Residue swaps in a nanobody against a DUF3572 family protein

Target, a DUF3572 family protein (possibly one domain of it): MIDSTGHRISAEQAEEIATQALVQMTSDPEQVGRFLATSGIGPEAIRTAAAEPGFLAGVLEFYMSDEALLLAFCENAGIRPTMIAAARHVLAKDLPNDA
Starting nanobody: DVQLVESGGGLVQPGGSLRLSCAASGRTSGPTVNGWFRQAPGKEREFVVAILGELISLDAVSLEGRFTISRDNAKNTVYLQINSLRPEDTAVYYCASGEVKSIRSMGPEEEYAYWGQGTLVTVSS

Computed backbone of the complex, before any changes:
């Protein structure tokens, strides 16, 4: 979902948001494990997967599938939840934002 | 402000190993990337390895995995383990720190705002 005001963010901003989400996730091994299982990535493959174009969008999709995790991240980072959806849209290239 | 102090450099023989330390003081406002760079005599400074958080690291492909970065958050210290040392690894090694902008941008020097003074590693028989 794009920001409710149609607010646009840059690819750099989107990558920064997703990178912050990734760092927070990596501080909790249980969350890392859930992400890897959902994404089909083995623990030894995460470095290689991180270089792939869709990786950061996948991180944000993981957060968006868990409202409590998403809201906690947004509160800690000072980011509005609607900005997460906007960032995911930018990082997912041409994916429809009806998900 | 962040201040970085490297230590652990010295003379080692080819095939040996060495661990460098980078003690950090001060705080940043966001996610931190820590990196190691090196500069051999007469060459440009080059990227060696970087770490973001506890899990995400990137090393220079040409170094064939001989360089491993780790972080001890309790001591606010970053380490560089160098294995299978070769004469071409002779260089001044610098640790650096910056705020992360993207996991895809951990190699460029311009992403790092804070630098140590360097520690010399000499690989010689």
């Amino acid at each position: 979902m794009i920001d409710s005001t149609g607010h646009r963010i840059s690819a750099e901003q989107a990558e920064e948001i997703a990178t912050q989400a990734l760092v927070q996730m990596t501080s909790d091994p249980e969350q890392v494990g859930r992400f890897l299982a959902t994404s089909g990535i083995g623990p030894e493959a995460i470095r290689t997967a991180a270089a792939e174009p869709g990786f950061l969008a996948g991180v944000l999709e993981f957060y968006m599938s868990d409202e409590a995790l998403l809201l906690a991240f947004c509160e800690n980072a000072g980011i509005r939840p609607t900005m997460i959806a906007a960032a995911r849209h930018v990082l997912a290239k041409d994916l429809p934002n009806d998900a | 402000d962040v201040q970085l102090v490297e230590s652990g450099g010295g003379l080692v023989q080819p095939g040996g190993s060495l661990r460098l330390s980078c003690a950090a003081s001060g705080r940043t406002s966001g996610p931190t990337v820590n990196g190691w760079f090196r500069q051999a005599p007469g060459k440009e400074r080059e990227f060696v390895v970087a770490i973001l958080g506890e899990l995400i690291s990137l090393d220079a492909v040409s170094l064939e995995g001989r360089f491993t970065i780790s972080r001890d958050n309790a001591k606010n210290t970053v380490y560089l383990q160098i294995n299978s040392l070769r004469p071409e690894d002779t260089a001044v090694y610098y640790c650096a720190s910056g705020e992360v902008k993207s996991i895809r941008s951990m190699g460029p020097e311009e992403e790092y705002a804070y630098w140590g003074q360097g520690t010399l590693v000499t690989v010689s028989s």

Both chains are numbered sequentially from their first residue, so the nanobody positions don't follow an antibody numbering scheme. The structures and the binding effects described here are all computed; they are plausible, but none has been measured.

The site on the target is mostly helical. Its helices offer greasy side chains (L22, V23, V32, L36, I46, A50, A51) alongside T19, T26, S27 and P29, with a negative charge at E15 and a positive one at R47. Loop residues D28, P43, E44 and A45 complete it. In the starting model, the nanobody meets this surface with all three of its CDR loops. P31 in CDR1 and L52 in CDR2 pack against target V23, L55 against T26 and V32, and I56 against I46. In CDR3, V100 sits on T19, I103 reaches A50, F55 and L56, and R104 forms a salt bridge with E15. The backbone of K101 also hydrogen-bonds to the backbone of E16. Each variant below is compared with the parent, meaning the best design up to that point.

The first variant is S102→D, in CDR3. In the parent, S102 hydrogen-bonds to target E15 and packs against it. The swap is disfavored by the calculation, and the parent stays. The model no longer settles on a reliable placement for the nanobody, so there are no new contacts to read. A likely reason is charge: aspartate brings a second negative group up to E15.

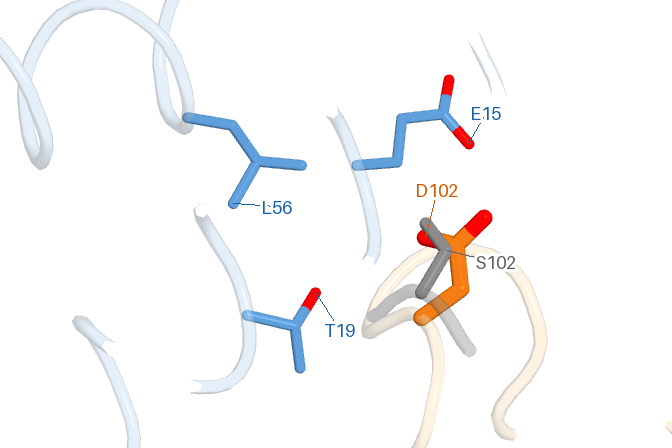
S102→D, with the old side chain in gray, the new one in orange and target residues E15, T19 and L56 in blue. Dashes in these pictures mark polar contacts in a single prediction; some don't hold up in repeat predictions, and the text doesn't count them.

The same serine is then changed to the longer acid, S102→E. The contacts at stake are again the hydrogen bond and packing with E15. This variant also comes out behind the parent in the prediction, and again without a dependable pose. Like charges meeting at E15 would account for both acids, whatever their length.

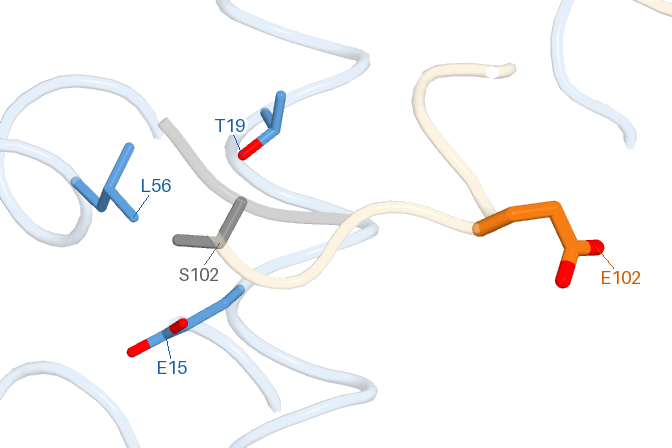
S102→E laid onto the parent's pose, with target residues E15, T19 and L56.

Next is V100→Q, also in CDR3, where the parent's valine packs on target T19. Predicted binding is about level with the parent, and the swap is not carried forward. The nanobody shifts on the target, and Q100 makes only light contact with Q20 and V23. I56 now packs on V23 but gives up I46, while P31 and L52 both lose V23. More packing is lost than gained, so the contacts don't explain why the result holds level.

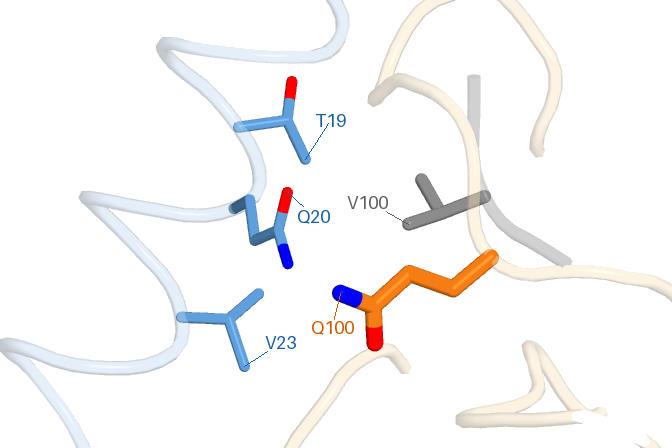
V100→Q, with target residues T19, Q20 and V23.

L52→N moves to CDR2, where L52 packs on target V23. Predicted binding is weaker, and the parent is kept. The model finds no trustworthy pose for this variant. Asparagine is polar and smaller than leucine, so it is probably a poor partner for a greasy valine.

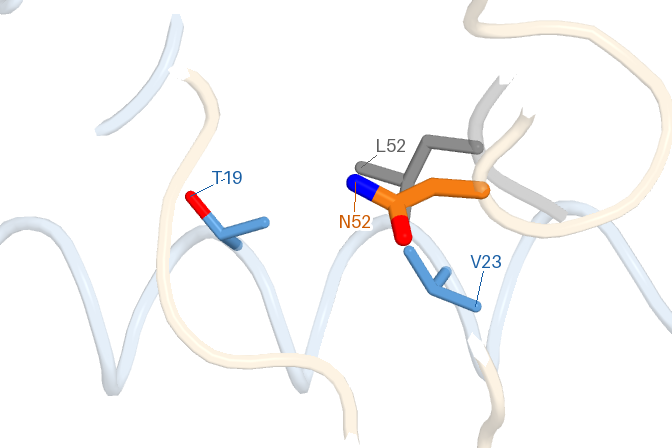
L52→N, with target residues T19 and V23.

S57→L is also in CDR2. In the parent, S57 makes only slight contact with target R47. The calculation favors this swap by a large margin, and S57→L becomes part of the new parent. L57 packs on I46, and the nanobody shifts its position. F47, a framework residue, now packs on R47, and L52 trades V23 for L22 and T26. The move has costs: I56 gives up I46 and I103 gives up A50. The gain probably comes in part from putting a large greasy side chain against the greasy I46, though the shift changes several contacts at once.

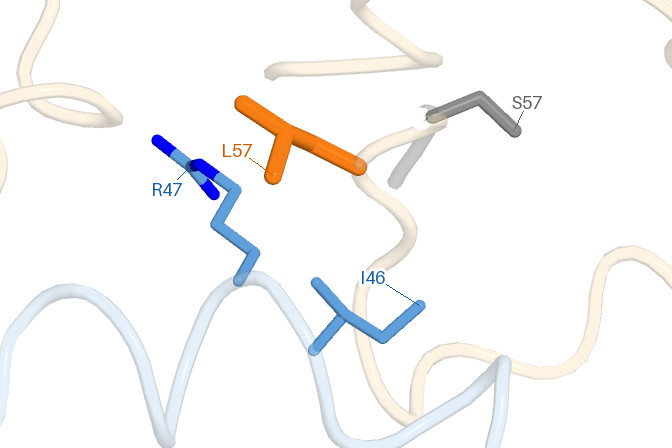
S57→L, with the old binder laid onto the new pose and target residues I46 and R47.

The next variant, L55→V/D59→K/P108→E, makes three swaps. In the new parent, L55 packs on target T26, V32, L36 and I46, D59 packs on R47 and forms a salt bridge with it, and P108 only brushes R47. The set falls far behind the parent in the prediction and is dropped, with no reliable pose. K59 would set a positive charge against R47, which is a plausible part of the trouble, but the three effects can't be separated.

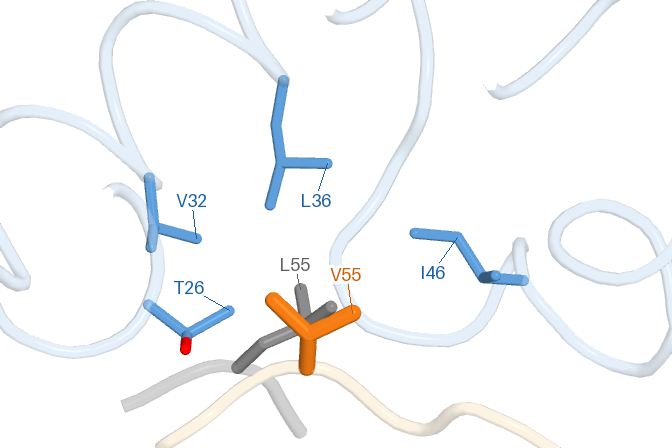
L55→V, from the triple variant, with target residues T26, V32, L36 and I46.

L55→I/L57→N/S102→D is another triple. L55 has the broad greasy contacts just described, L57 packs on target I46, and S102 now touches E15 only lightly. Predicted binding is much weaker, and the parent stands. Once more the pose can't be trusted. N57 puts a polar group where leucine met I46, and D102 brings back the acid near E15, so either could contribute; the variant doesn't show how much each matters.

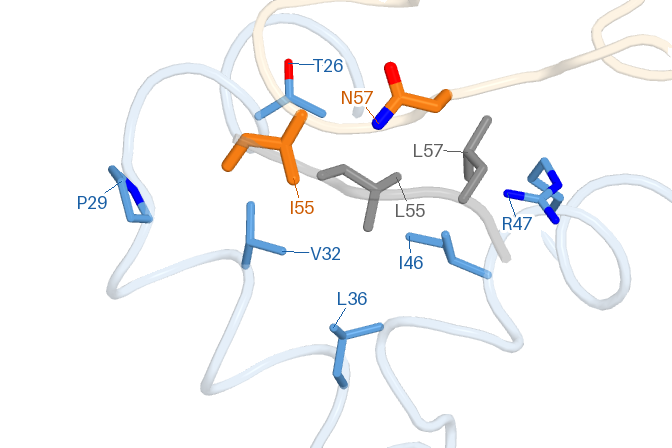
L55→I and L57→N, from the triple variant, with target residues T26, P29, V32, L36, I46 and R47.

L58→S changes a CDR2 leucine that packs on target P43. This variant comes out plainly ahead in the prediction, and S58 is carried forward. The serine makes only light contact with P43, I46 and R47, while L63 in the framework picks up packing on P43. L55 loses its contact with I46. The contacts alone don't make an obvious case for the gain, but a small polar side chain may suit this stretch, where charged E44 and R47 lie close by.

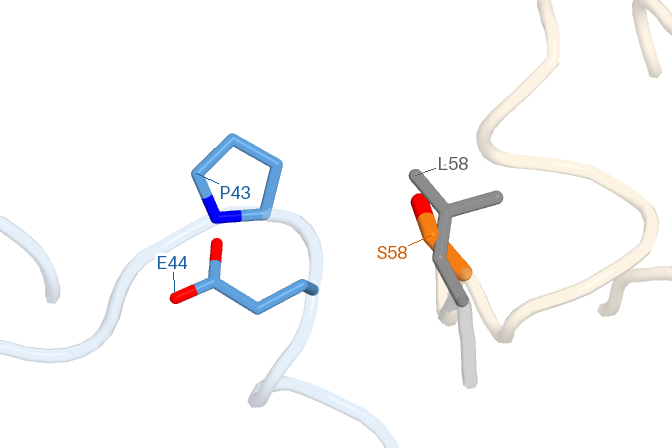
L58→S, with target residues P43 and E44.

S58→G tests the same position again, starting from a serine that lightly touches P43, I46 and R47. The calculation disfavors it, and S58 stays. G58 still grazes those residues and E44 too, and L55 regains I46. However, E54 loses its packing on T26, and D59 loses both its packing on R47 and its salt bridge. Glycine has no side chain, so whatever the serine's small polar group offers here is gone.

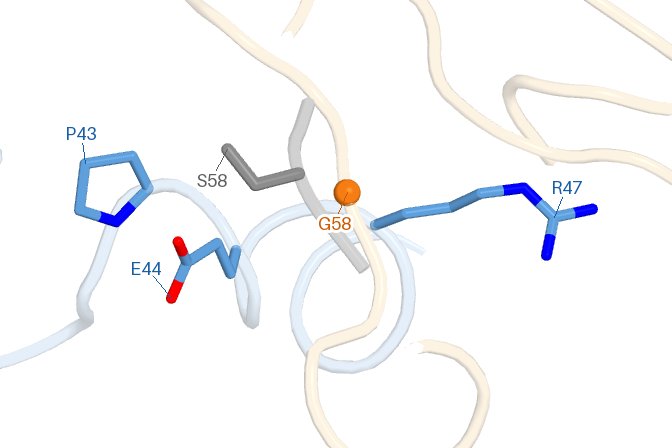
S58→G, with target residues P43, E44 and R47.

E54→I/D59→F/G107→A spans CDR2 and CDR3. The backbone of E54 hydrogen-bonds to the backbone of target T26, and its side chain packs around T26, D28 and P29. D59 packs on R47 and pairs with its charge, and the backbone of G107 hydrogen-bonds to R47. This set lands far behind in the prediction, without a dependable pose, and the parent is unchanged. F59 can't replace the negative charge facing R47, which may matter, but nothing here isolates it from the other two swaps.

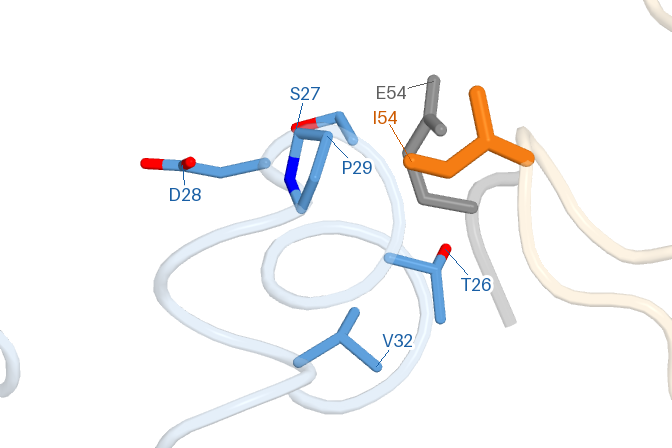
E54→I, from the triple variant, with target residues T26, S27, D28, P29 and V32.

L55→Y/D59→N/M106→K again combines the two CDR loops. L55 packs on target T26, V32 and L36, D59 holds R47 as before, and M106 in CDR3 packs on L22, A50 and F55. The calculation disfavors the set strongly, and none of it is kept. No confident placement emerges. N59 gives up the charge that pairs with R47, and K106 puts a charge among greasy residues; both are reasonable suspects, neither tested alone.

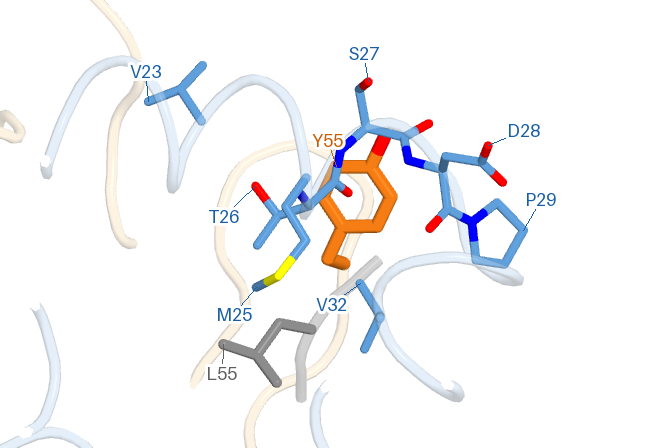
L55→Y, from the triple variant, laid onto the parent's pose with target residues V23, M25, T26, S27, D28, P29 and V32.

L52→Q/L55→T/D59→G stays within CDR2. L52 packs on target L22 and T26, L55 on T26, V32 and L36, and D59 on R47, with its salt bridge. Predicted binding is far weaker, so the parent remains, and the model doesn't commit to a pose. Two greasy side chains become polar and a charge disappears, all of which plausibly hurt, in unknown proportion.

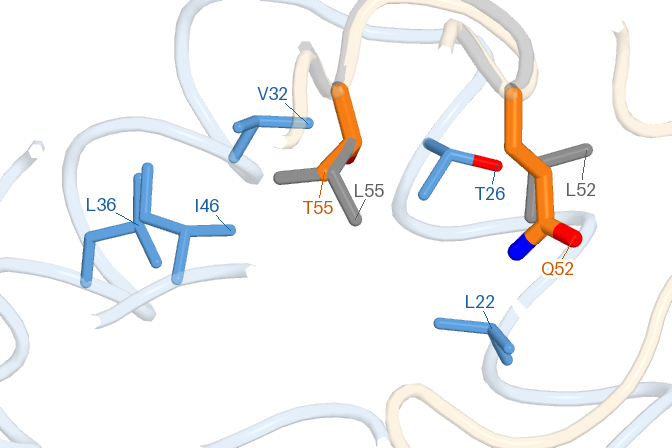
L52→Q and L55→T, from the triple variant, laid onto the parent's pose with target residues L22, T26, V32, L36 and I46.

L52→K/V100→K/S105→P adds two lysines and a proline. L52 has its contacts with L22 and T26, V100 packs on target T19 and V23, and S105 has no steady contact with the target. The set is placed far behind the parent by the calculation and is not kept. Its pose is unreliable as well. Charged lysines are likely poor replacements for greasy residues beside L22 and V23, though the share of each swap is unknown.

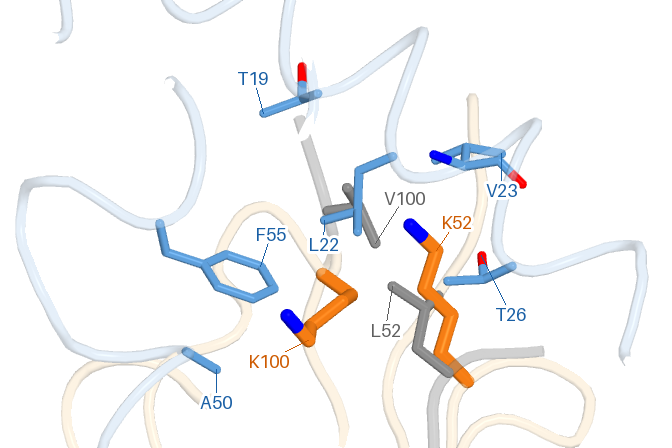
L52→K and V100→K, from the triple variant, laid onto the parent's pose with target residues T19, L22, V23, T26, A50 and F55.

S58→V returns to position 58, where serine lightly touches P43, I46 and R47. The variant comes out behind in the prediction, and serine stays. V58 packs on E44, but L55 loses L36, D59 loses its packing on R47, and L63 loses P43. A greasy side chain against a charged glutamate is probably a poor match.

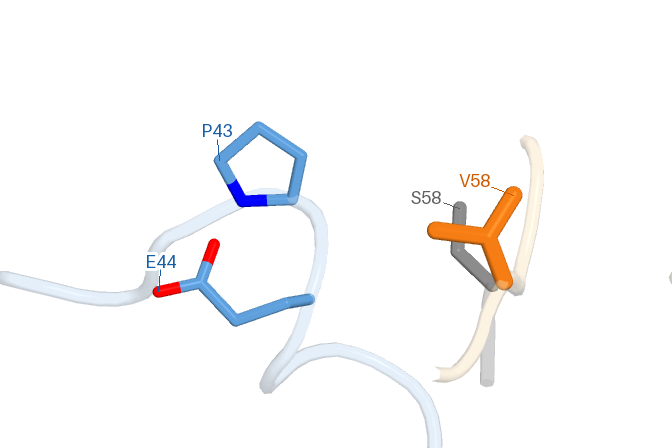
S58→V, with target residues P43 and E44.

L52→T is a single swap at the leucine that packs on L22 and T26. Predicted binding drops by a wide margin, and the parent holds. The model again gives no pose to rely on. Threonine is smaller and more polar than leucine, so it likely fills less of the greasy contact with L22.

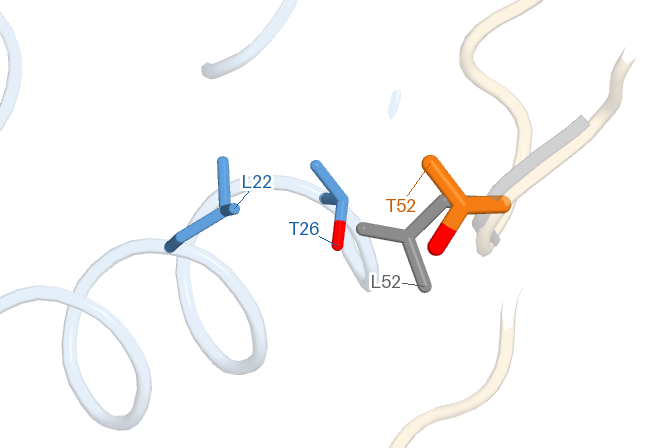
L52→T laid onto the parent's pose, with target residues L22 and T26.

L52→M/E54→L/L55→M puts greasy side chains at all three positions. In the parent, L52 packs on L22 and T26, E54 makes its backbone hydrogen bond to T26 and packs on T26, D28 and P29, and L55 packs on T26, V32 and L36. The set is disfavored, and the parent stays. This time the pose is readable. M52 keeps both of its partners, and L54 keeps the backbone hydrogen bond while packing on S27 and P29. M55 holds T26 and gains I46 but loses V32 and L36. D59 also stops packing on R47, and L63 leaves P43. These losses fit the weaker prediction, but they can't be assigned to one swap.

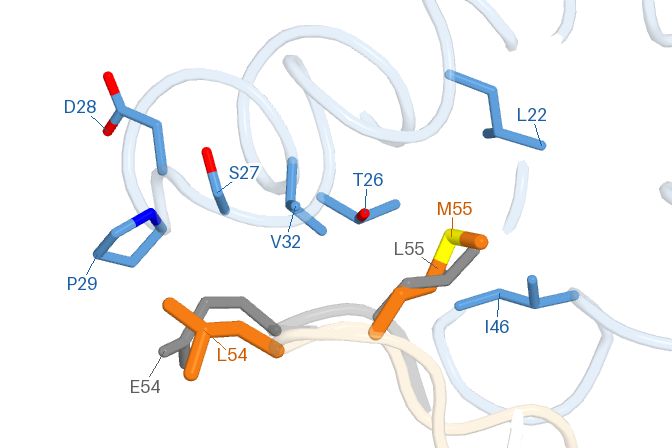
E54→L and L55→M, from the triple variant, with target residues L22, T26, S27, D28, P29, V32 and I46.

G53→N/I103→L/M106→G changes one CDR2 and two CDR3 residues. G53 only grazes target T26, I103 has no steady contact, and M106 packs on L22, A50 and F55. The calculation favors this set plainly, and all three swaps join the parent. The side chain of N53 hydrogen-bonds to the backbone of V23, and N53 also hydrogen-bonds to T26 and packs on T26 and S27. L103 lightly touches L22, A50 and A51, while G106 has no steady contact. The backbone of A60 gains a hydrogen bond with the backbone of E44, and G107 loses its own to R47. The polar N53 finding polar partners is a likely contributor, but the swaps were not tried separately.

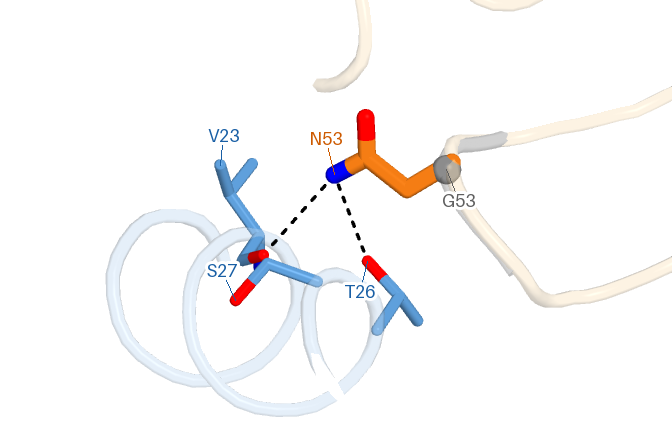
G53→N, from the triple variant, with target residues V23, T26 and S27.

L57→G removes the side chain of L57, which in this parent makes light contact with target I46, R47 and A50. Predicted binding is far weaker, and L57 stays. No reliable pose is found. Losing a large greasy side chain near I46 and A50 probably hurts, though such light contacts don't fully explain so large a drop.

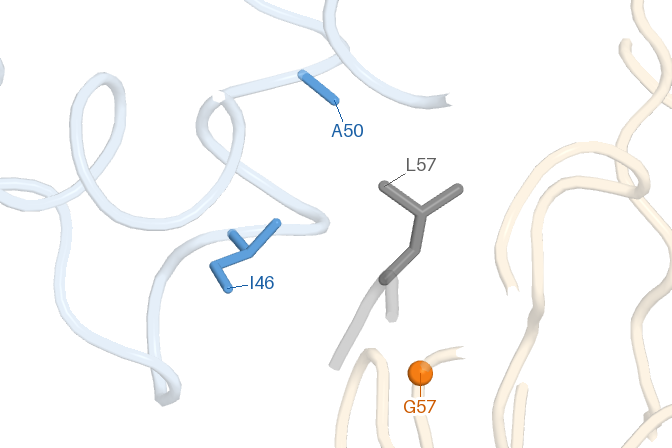
L57→G laid onto the parent's pose, with target residues I46 and A50.

The best design overall is therefore the parent that L57→G was tested against. It carries S57→L, L58→S, G53→N, I103→L and M106→G, and its predicted binding is far stronger than that of the starting nanobody, with a confidently modelled interface.

Final nanobody: DVQLVESGGGLVQPGGSLRLSCAASGRTSGPTVNGWFRQAPGKEREFVVAILNELILSDAVSLEGRFTISRDNAKNTVYLQINSLRPEDTAVYYCASGEVKSLRSGGPEEEYAYWGQGTLVTVSS

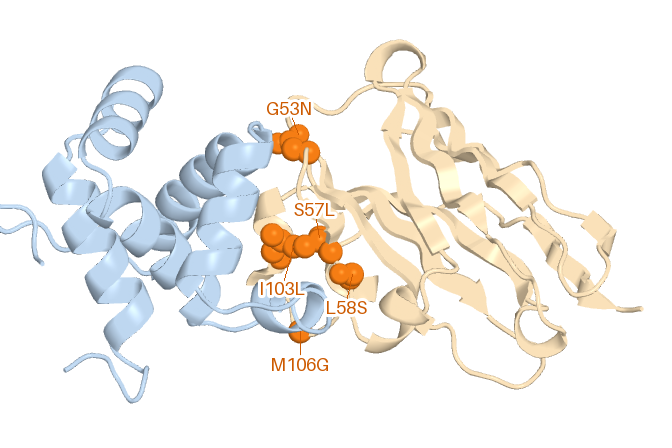
The whole final complex, with the target in pale blue, the binder in pale orange and the side chains that differ from the start as orange spheres.

What this target wants, as far as the predictions go, is a greasy CDR2 with polar groups at selected points. Position 52 favors leucine, which packs on L22 and T26: asparagine and threonine each fare worse alone, and glutamine and lysine appear only in sets that fail. Methionine keeps the contacts, but its set also falls behind. Position 55 packs on T26, V32, L36 and I46 in the final model, and leucine is the safest choice there. Valine, isoleucine, tyrosine, threonine and methionine all sit in losing sets, so none is judged on its own. Position 57 favors a large greasy side chain near I46: leucine brings a large gain over serine, and glycine a large loss.

Position 58 favors serine over leucine, glycine and valine. In the final model its side chain hydrogen-bonds to the backbone of P43. Asparagine at 53 looks useful for reaching V23 and T26, but it arrived with two other swaps. An acid at 59 pairs with R47, and every set that removes it does far worse, always with other changes present. E54 holds T26 through its backbone, and both sets that alter its side chain lose.

In CDR3, R104 supplies the positive charge that E15 calls for, and it was never varied. An added acid at 102 is best avoided, since both aspartate and glutamate are disfavored there alone. Position 100 is more forgiving, as valine and glutamine come out level, while lysine is seen only in a failing set. Position 106 doesn't seem to need a greasy side chain, since glycine is part of a favored set. Overall, the predictions favor keeping greasy residues at 52, 55 and 57, a small polar one at 58, and charges only where they meet their opposites.